The target was a Prevotellaceae protein from the bAvd family of diversity-generating retroelement proteins: MAKYDELPVFKATYDLLLRIYMVSQHWSRDIRYTLGEELKKEVIEILQLIYQANASKKKVAFLSSCRVKLIKVRLQIRVAKDLKQLHLNQYGLLAEMQENISKQLSGWEKSERRKEKESKKEDNNSNNKQ

The starting design was a 93-residue minibinder: DEEDEEDEEAIELAEELDKFEEFIIDIFVEIVQEFVRIFNNSGGGGDKRYRRIFIMFIMILLNILVKIIKELEEEFEERMEELEELMKKKKKQ

Modelled complex:
């Protein structure tokens, strides 16, 4: 079992958080302290869910929660662009980072769902032998 | 081969969920962009109180979207469980 901070997706999500801090320091104060704080909170909660998924045997619920929160993050970043708080290059970078994290978590979720399905099949076969 | 059918139906169901989620998200993006456009045209961006209220309104809309997506994800899980039960019945027959 890898430590949570060695997971590529954890590192990517942490890098996203750091980038959000860097770009949001230039946002207008009323947007920074509302949208900006909620965006940081969502990304921190995703980091916590990744940690919990790594520490748990039943990972799917944690990973599914990450997917839903990443949809919100995607839209929060888009709203910041629409409110003129992000240059196009900054928006592109954040959007690309968010998409990369989403793909990694979706792949991890698929893998864990497959493992759960195969575990159920093995249990059924054992019962049938008895 | 029944396992292949189950996997294909599960894949199709997951793809339908993804398409429907993207459809809902696209509608929300268009709605948010219209509200931003109306807000900017009304001159509300110059008053700090109106801007804060507008941002809170947008954040409420995002929370509603998240709730809708969560409900869709829960319905998807129920449909996946129903598919698994149906395929178990077919195997026993």
């Amino acid at each position: 079992m890898a430590k949570y901070d060695e997971l590529p997706v954890f590192k990517a999500t942490y890098d996203l958080l750091l980038r959000i801090y860097m770009v949001s320091q230039h946002w207008s104060r009323d947007i920074r302290y509302t949208l900006g704080e909620e965006l940081k909170k969502e990304v921190i909660e995703i980091l916590q869910l990744i940690y919990q998924a790594n520490a748990s045997k039943k990972k799917v619920a944690f990973l599914s929660s990450c997917r839903v929160k990443l949809i919100k993050v995607r839209l929060q970043i888009r709203v910041a662009k629409d409110l003129k708080q992000l240059h196009l290059n900054q928006y592109g970078l954040l959007a690309e980072m968010q998409e990369n994290i989403s793909k990694q978590l979706s792949g991890w979720e698929k893998s864990e769902r497959r493992k759960e399905k195969e575990s159920k099949k093995e249990d059924n076969n054992s019962n049938n032998k008895q | 081969d029944e396992e292949d059918e189950e996997d294909e139906e599960a894949i199709e169901l997951a793809e339908e969920l993804d398409k429907f989620e993207e459809f809902i998200i696209d509608i929300f993006v268009e709605i948010v962009q219209e509200f931003v456009r109306i807000f900017n045209n009304s001159g509300g961006g110059g008053d700090k109180r109106y801007r804060r209220i507008f941002i809170m309104f947008i954040m409420i809309l995002l929370n509603i979207l998240v709730k809708i997506i969560k409900e869709l994800e829960e319905e998807f899980e129920e449909r996946m469980e129903e598919l698994e039960e149906l395929m178990k019945k077919k195997k026993k027959q």

The site was mostly helical, with hydrophobic target residues such as Ile31, Ile71, Leu75, Val79 and Leu83 lying among charged ones such as Asp30, Arg67, Lys72 and Arg74. The binder met it with two helices. All structures and binding outcomes here came from computation, and none was measured. Each mutant was made from, and compared with, the parent sequence, meaning the best design up to that point.

## Mutant 1: L62I

L62I made the binder more likely to bind, by the model. In the second helix, Leu62 had packed against the target's Leu75 and Gln76, whereas Ile62 lay against Lys72 and Leu75. Elsewhere, the binder's Val29 reached Arg78, Ile55 reached Asp30, and Met59 reached Leu35. Isoleucine is the same size as leucine but branches closer to the backbone, which may have let the surrounding surfaces settle together. This became the parent sequence.

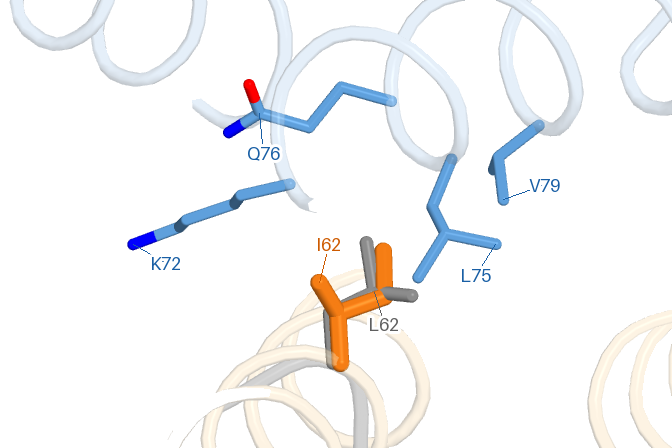
L62I beside the target's Lys72, Leu75, Gln76 and Val79, with the old side chain gray, the new one orange and target residues blue. The close-ups each come from a single predicted structure, whose polar contacts are dashed; the text counts only contacts that most of the models share.

## Mutant 2: M59H/E73L

The model rated M59H/E73L less likely to bind. Met59 had stretched across the target's Thr34, Leu35 and Glu38, but the shorter, more polar histidine kept only Glu38. Leu73 gave up the glutamate's salt bridge to the target's Arg67 and only grazed Arg67 and Ile71. Salt bridges formed and broke elsewhere too. Either mutation could have been responsible, and neither was kept.

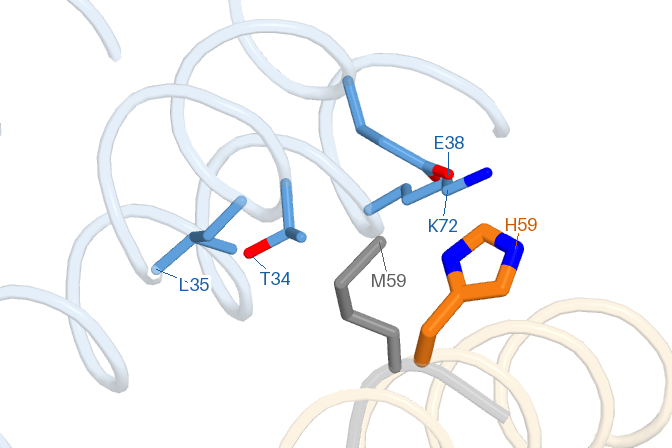
M59H with the target's Thr34, Leu35, Glu38 and Lys72.

## Mutant 3: K92A

With K92A, the predicted likelihood of binding stayed about the same. Position 92 sat at the far end of the second helix, where neither lysine nor alanine made steady contact with the target, so there was probably little to lose. The parent sequence was retained.

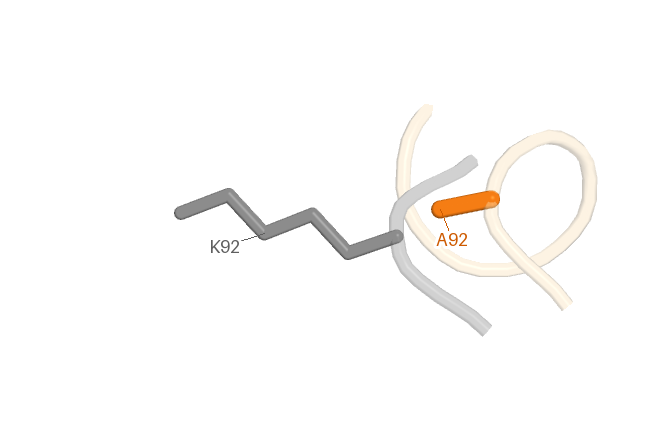
K92A, with no target residue near enough to be drawn.

## Mutant 4: I55L/M59F

I55L/M59F came out less likely to bind in the model. Ile55 had rested on the target's Asp30 and Ile31, while Leu55 touched Ile31 and Leu83. Phe59 held on to Thr34 and Leu35 but lost Glu38, and the binder's Phe28 came off Leu75. Both positions stayed hydrophobic, so shape was the likelier problem: a rigid ring, for instance, cannot follow a surface as methionine can. The two effects could not be separated, and the pair was dropped.

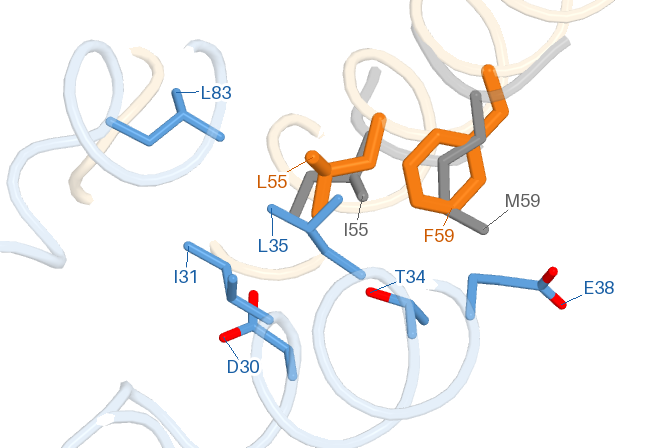
I55L/M59F among the target's Asp30, Ile31, Thr34, Leu35, Glu38 and Leu83.

## Mutant 5: I25V/I55L

For I25V/I55L, the model again found binding less likely. In the first helix, Ile25 had packed on the target's Ile71, and the smaller valine touched Leu75 instead. Leu55 kept both Asp30 and Ile31 this time, but the binder's Met59 lost Leu35. Appearing in both this mutant and the previous one made I55L a suspect, though it was never tested alone. The parent sequence stood.

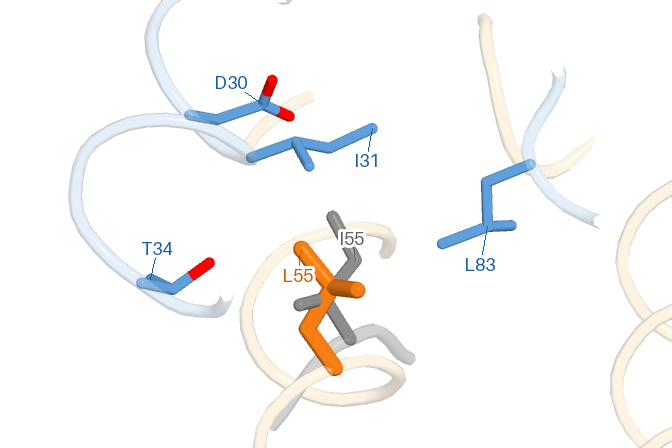
I55L next to the target's Asp30, Ile31, Thr34 and Leu83.

## Mutant 6: E3A

E3A left the binder about as likely to bind as before, by the model. Glu3, at the start of the first helix, had packed against the target's Lys121 and formed a salt bridge with it, while alanine hardly reached it. Charge pairs near a helix end are often exposed and mobile, which may be why this one mattered little. The mutation was not carried forward.

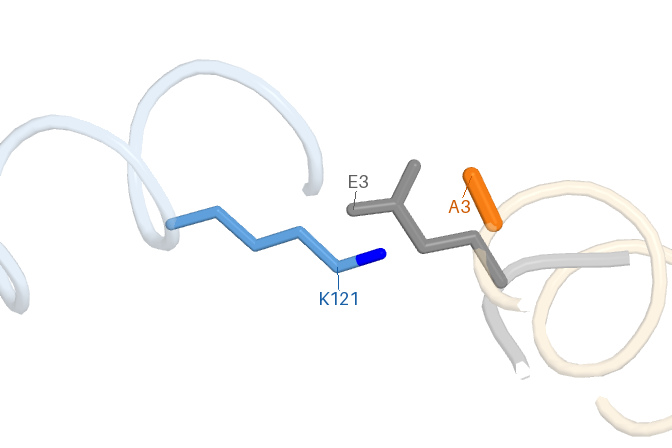
E3A near the target's Lys121, with the old binder laid onto the new pose.

## Mutant 7: E77D

The modelled chance of binding was essentially unchanged by E77D. Aspartate is one carbon shorter than glutamate, yet it preserved the second helix's salt bridge to the target's Arg113. The long, flexible arginine could presumably make up the distance. Glu77 stayed in the parent sequence.

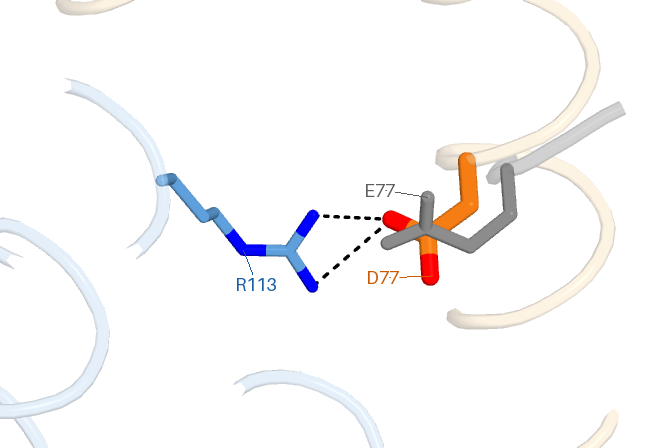
E77D and the target's Arg113.

## Mutant 8: I62F

I62F was less likely to bind, according to the model. The ring kept isoleucine's contacts with the target's Lys72 and Leu75 and added Gln76 and Val79. Although some contacts also appeared elsewhere, the binder's Phe28 lost Leu75, Val36 lost Leu83, and Arg51 lost its hydrogen bond to Ser28. A bulky residue in the middle of the interface may have propped the helices away from the target, so touching more did not mean fitting better. Ile62 was kept.

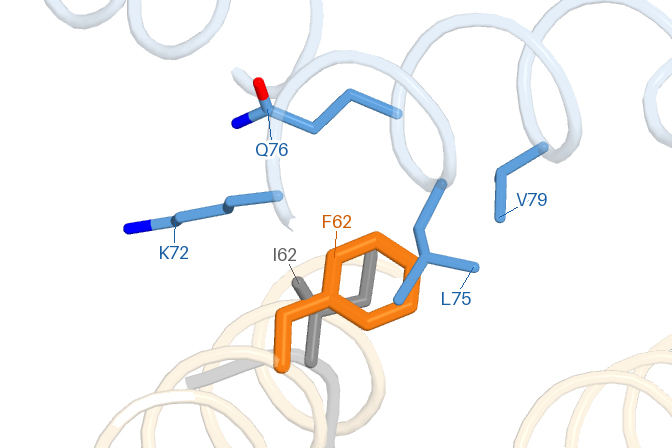
I62F against the target's Lys72, Leu75, Gln76 and Val79.

## Mutant 9: E22D/F28R

E22D/F28R made binding far less likely in the model, which could no longer place the binder with confidence. In the parent sequence, these first-helix residues had supplied a salt bridge from Glu22 to the target's Arg74 and packing of Phe28 on Leu75. Putting a charged arginine by that leucine seemed the harsher change, but the shorter aspartate may also have weakened the bridge. With no reliable structure, this remained a guess. Both mutations were discarded.

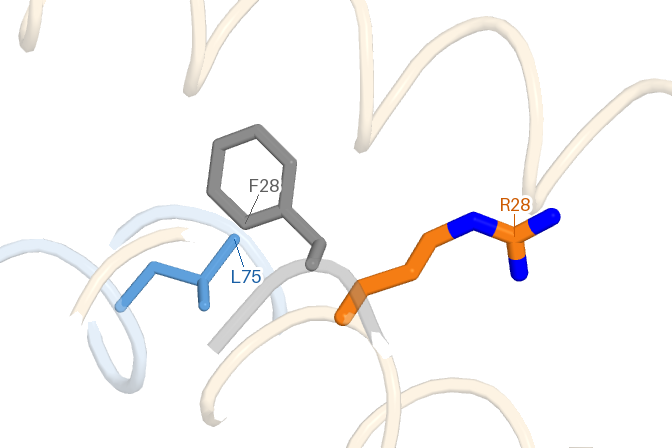
F28R with the target's Leu75.

## Mutant 10: K88L

K88L made no real difference to how likely the model thought binding was. Late in the second helix, lysine and leucine alike only brushed the target's Asn124, apparently too lightly for their chemistry to matter. Small shifts elsewhere, including the binder's Met56 meeting Thr34 and Ile69 leaving Ile71, had no clear net effect. The parent sequence remained as it was.

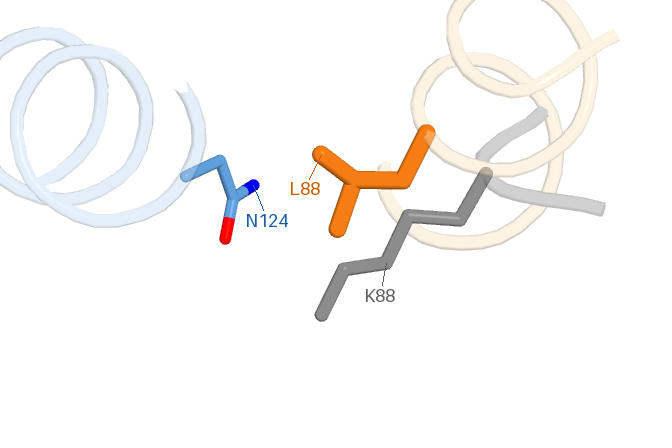
K88L near the target's Asn124.

## Mutant 11: D7K/I69R

By the model, D7K/I69R was much less likely to bind. Reversing the charge at position 7 removed the salt bridge to the target's Lys117. Ile69 had packed on Ile71; Arg69 still lay along Ile71 and also Val68, but brought its positive charge close to the target's Arg67. The binder's Glu3 lost its bridge to Lys121, Val36 lost Leu83, and Ile55 lost Asp30. Both mutations added positive charge where the target was already positive, so repulsion was a plausible cause. Neither was adopted.

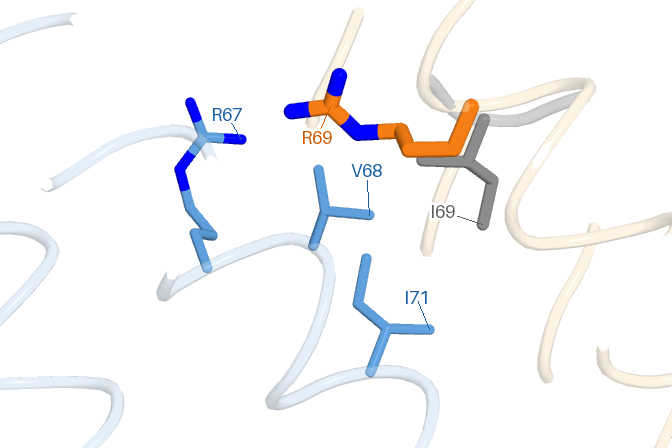
I69R beside the target's Arg67, Val68 and Ile71.

## Mutant 12: I62K

The predicted likelihood of binding fell sharply with I62K, and no dependable arrangement of the complex emerged. Ile62 had sat against the target's Leu75 and Lys72. A lysine there would probably have buried a charge beside a hydrophobic residue and close to another positive charge. As a lone mutation, it showed how sensitive this position was, and isoleucine stayed.

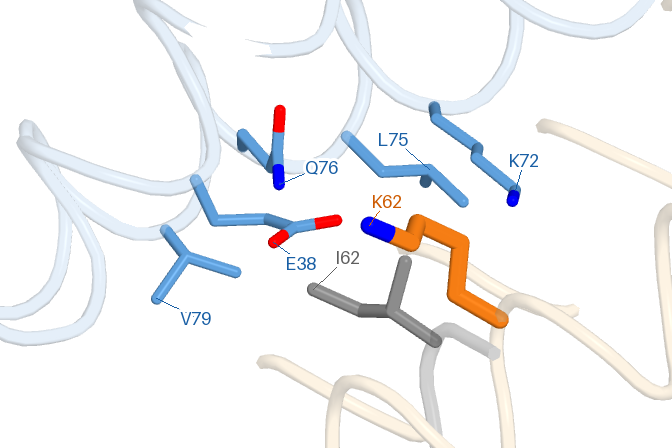
I62K with the target's Glu38, Lys72, Leu75, Gln76 and Val79.

## Mutant 13: E22W/R51Y

E22W/R51Y lowered the modelled likelihood of binding. Trp22 lay against the target's Arg74 but could not replace the glutamate's salt bridge. In the second helix, Arg51 had bridged to Asp30 and hydrogen-bonded to Ser28, whereas Tyr51 simply packed on Asp30 and Ile31. The binder's Arg52 took over pairing with Asp30, evidently without making up the difference. Trading polar pairings for aromatic bulk seemed to suit at least one of these spots poorly, and the mutant was set aside.

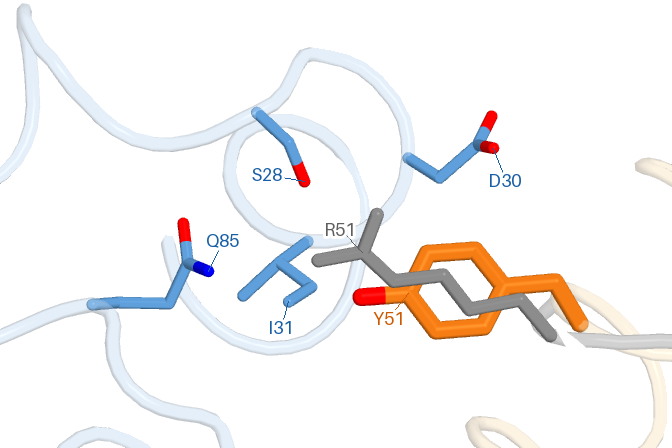
R51Y among the target's Ser28, Asp30, Ile31 and Gln85.

## Mutant 14: D26S/K88L

The model judged D26S/K88L about as likely to bind as the parent sequence. Asp26, in the first helix, had only skimmed the target's Arg74, and serine made no steady contact. Leu88 again just brushed Asn124, and the binder's Val29 came off Arg78. Neither mutated position seemed to contribute much in this background, and the mutations were not kept.

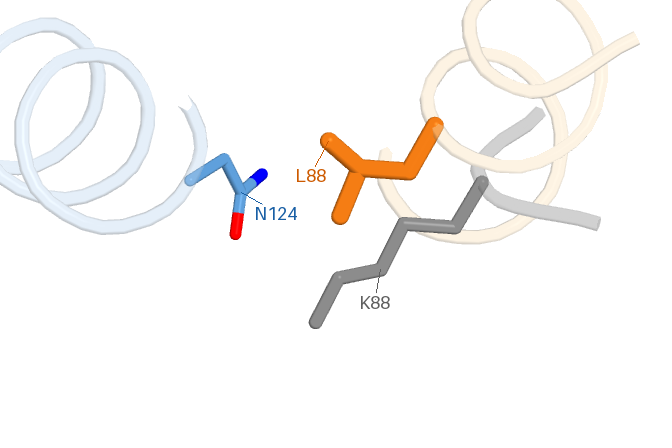
K88L and the target's Asn124.

## Mutant 15: E73F/F76R

E73F/F76R was more likely to bind, by the model. Phe73 exchanged the salt bridge to the target's Arg67 for packing across Arg67, Val68 and Ile71. An aromatic ring can cover hydrophobic side chains and also lie against an arginine, which might explain why it reached a patch that Leu73 had only grazed. The binder's Asp26 now bridged to Arg74, Phe39 reached Leu83, and Val29 met Leu75 as Phe28 left it.

Position 76 made no steady target contact as either residue. That made Phe73 the more obvious explanation, but Arg76 could have acted through the binder's own structure, and neither was tested alone. The pair entered the parent sequence.

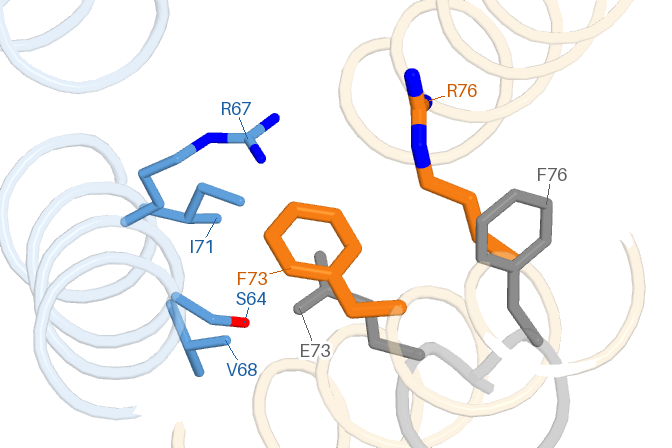
E73F/F76R with the target's Ser64, Arg67, Val68 and Ile71.

## Mutant 16: V36A

With V36A, the binder became far less likely to bind in the model. Val36, in the first helix, had packed on the target's Asp82 and Leu83, which alanine scarcely reached. The binder's Phe39 also lost Leu83, and Gln33 lost its hydrogen bond to Arg78. New contacts from Gln33 to Asp82 and from Leu65 to Leu75 did not compensate. Removing just two methyl groups apparently loosened this whole end of the interface, so Val36 was retained.

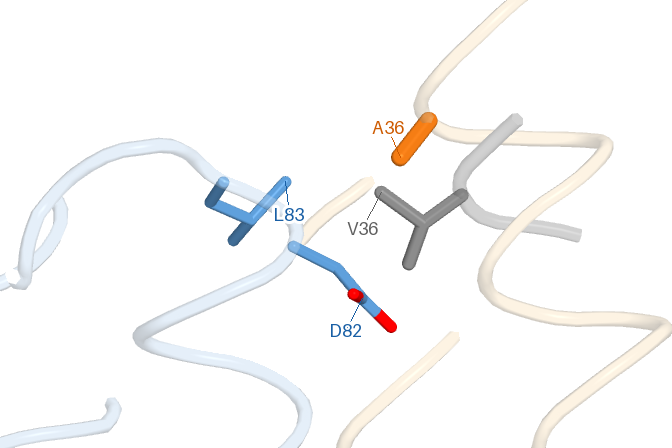
V36A next to the target's Asp82 and Leu83.

## What the predictions favored

The best design carried L62I/E73F/F76R. The model placed it confidently and found it far more likely to bind than the starting design.

Its sequence was: DEEDEEDEEAIELAEELDKFEEFIIDIFVEIVQEFVRIFNNSGGGGDKRYRRIFIMFIMILINILVKIIKELFEEREERMEELEELMKKKKKQ

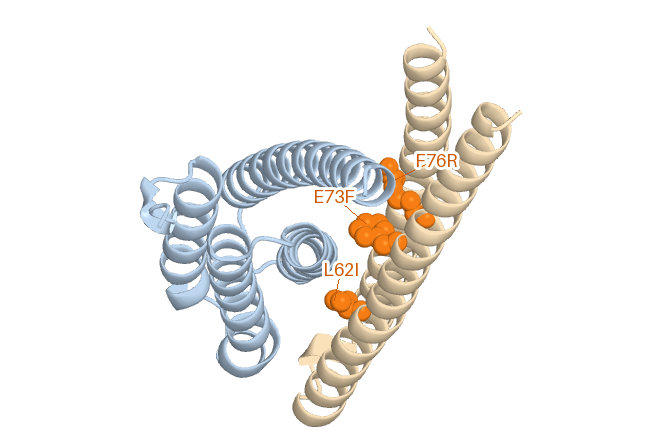
The final complex, with the target pale blue, the binder pale orange and the side chains that differ from the start as orange spheres.

The predictions favored closely fitted hydrophobic side chains along the target's Ile71, Leu75, Val79 and Leu83. Single mutations gave the clearest evidence: binder position 62 did best with isoleucine, ahead of leucine and phenylalanine and far ahead of lysine, and position 36 needed more bulk than alanine, which valine supplied. Paired mutations gave more tentative support to Phe73 (accompanied by Arg76) over Arg67, Val68 and Ile71, to Ile25 and Ile69 on Ile71, to Ile55 on Asp30 and Ile31, and to a flexible Met59 across Thr34, Leu35 and Glu38.

Around that packing, the favored design had complementary charges, with the binder's Arg51 facing Asp30, Asp7 facing Lys117, and acidic residues near Arg74 and Arg113. Positions 3, 88 and 92 tolerated the substitutions tried, and position 77 accepted either acid. The predictions argued against charge or a large ring at position 62, against shrinking Val36, and, less directly, against adding positive residues near the target's Leu75, Arg67 or Lys117.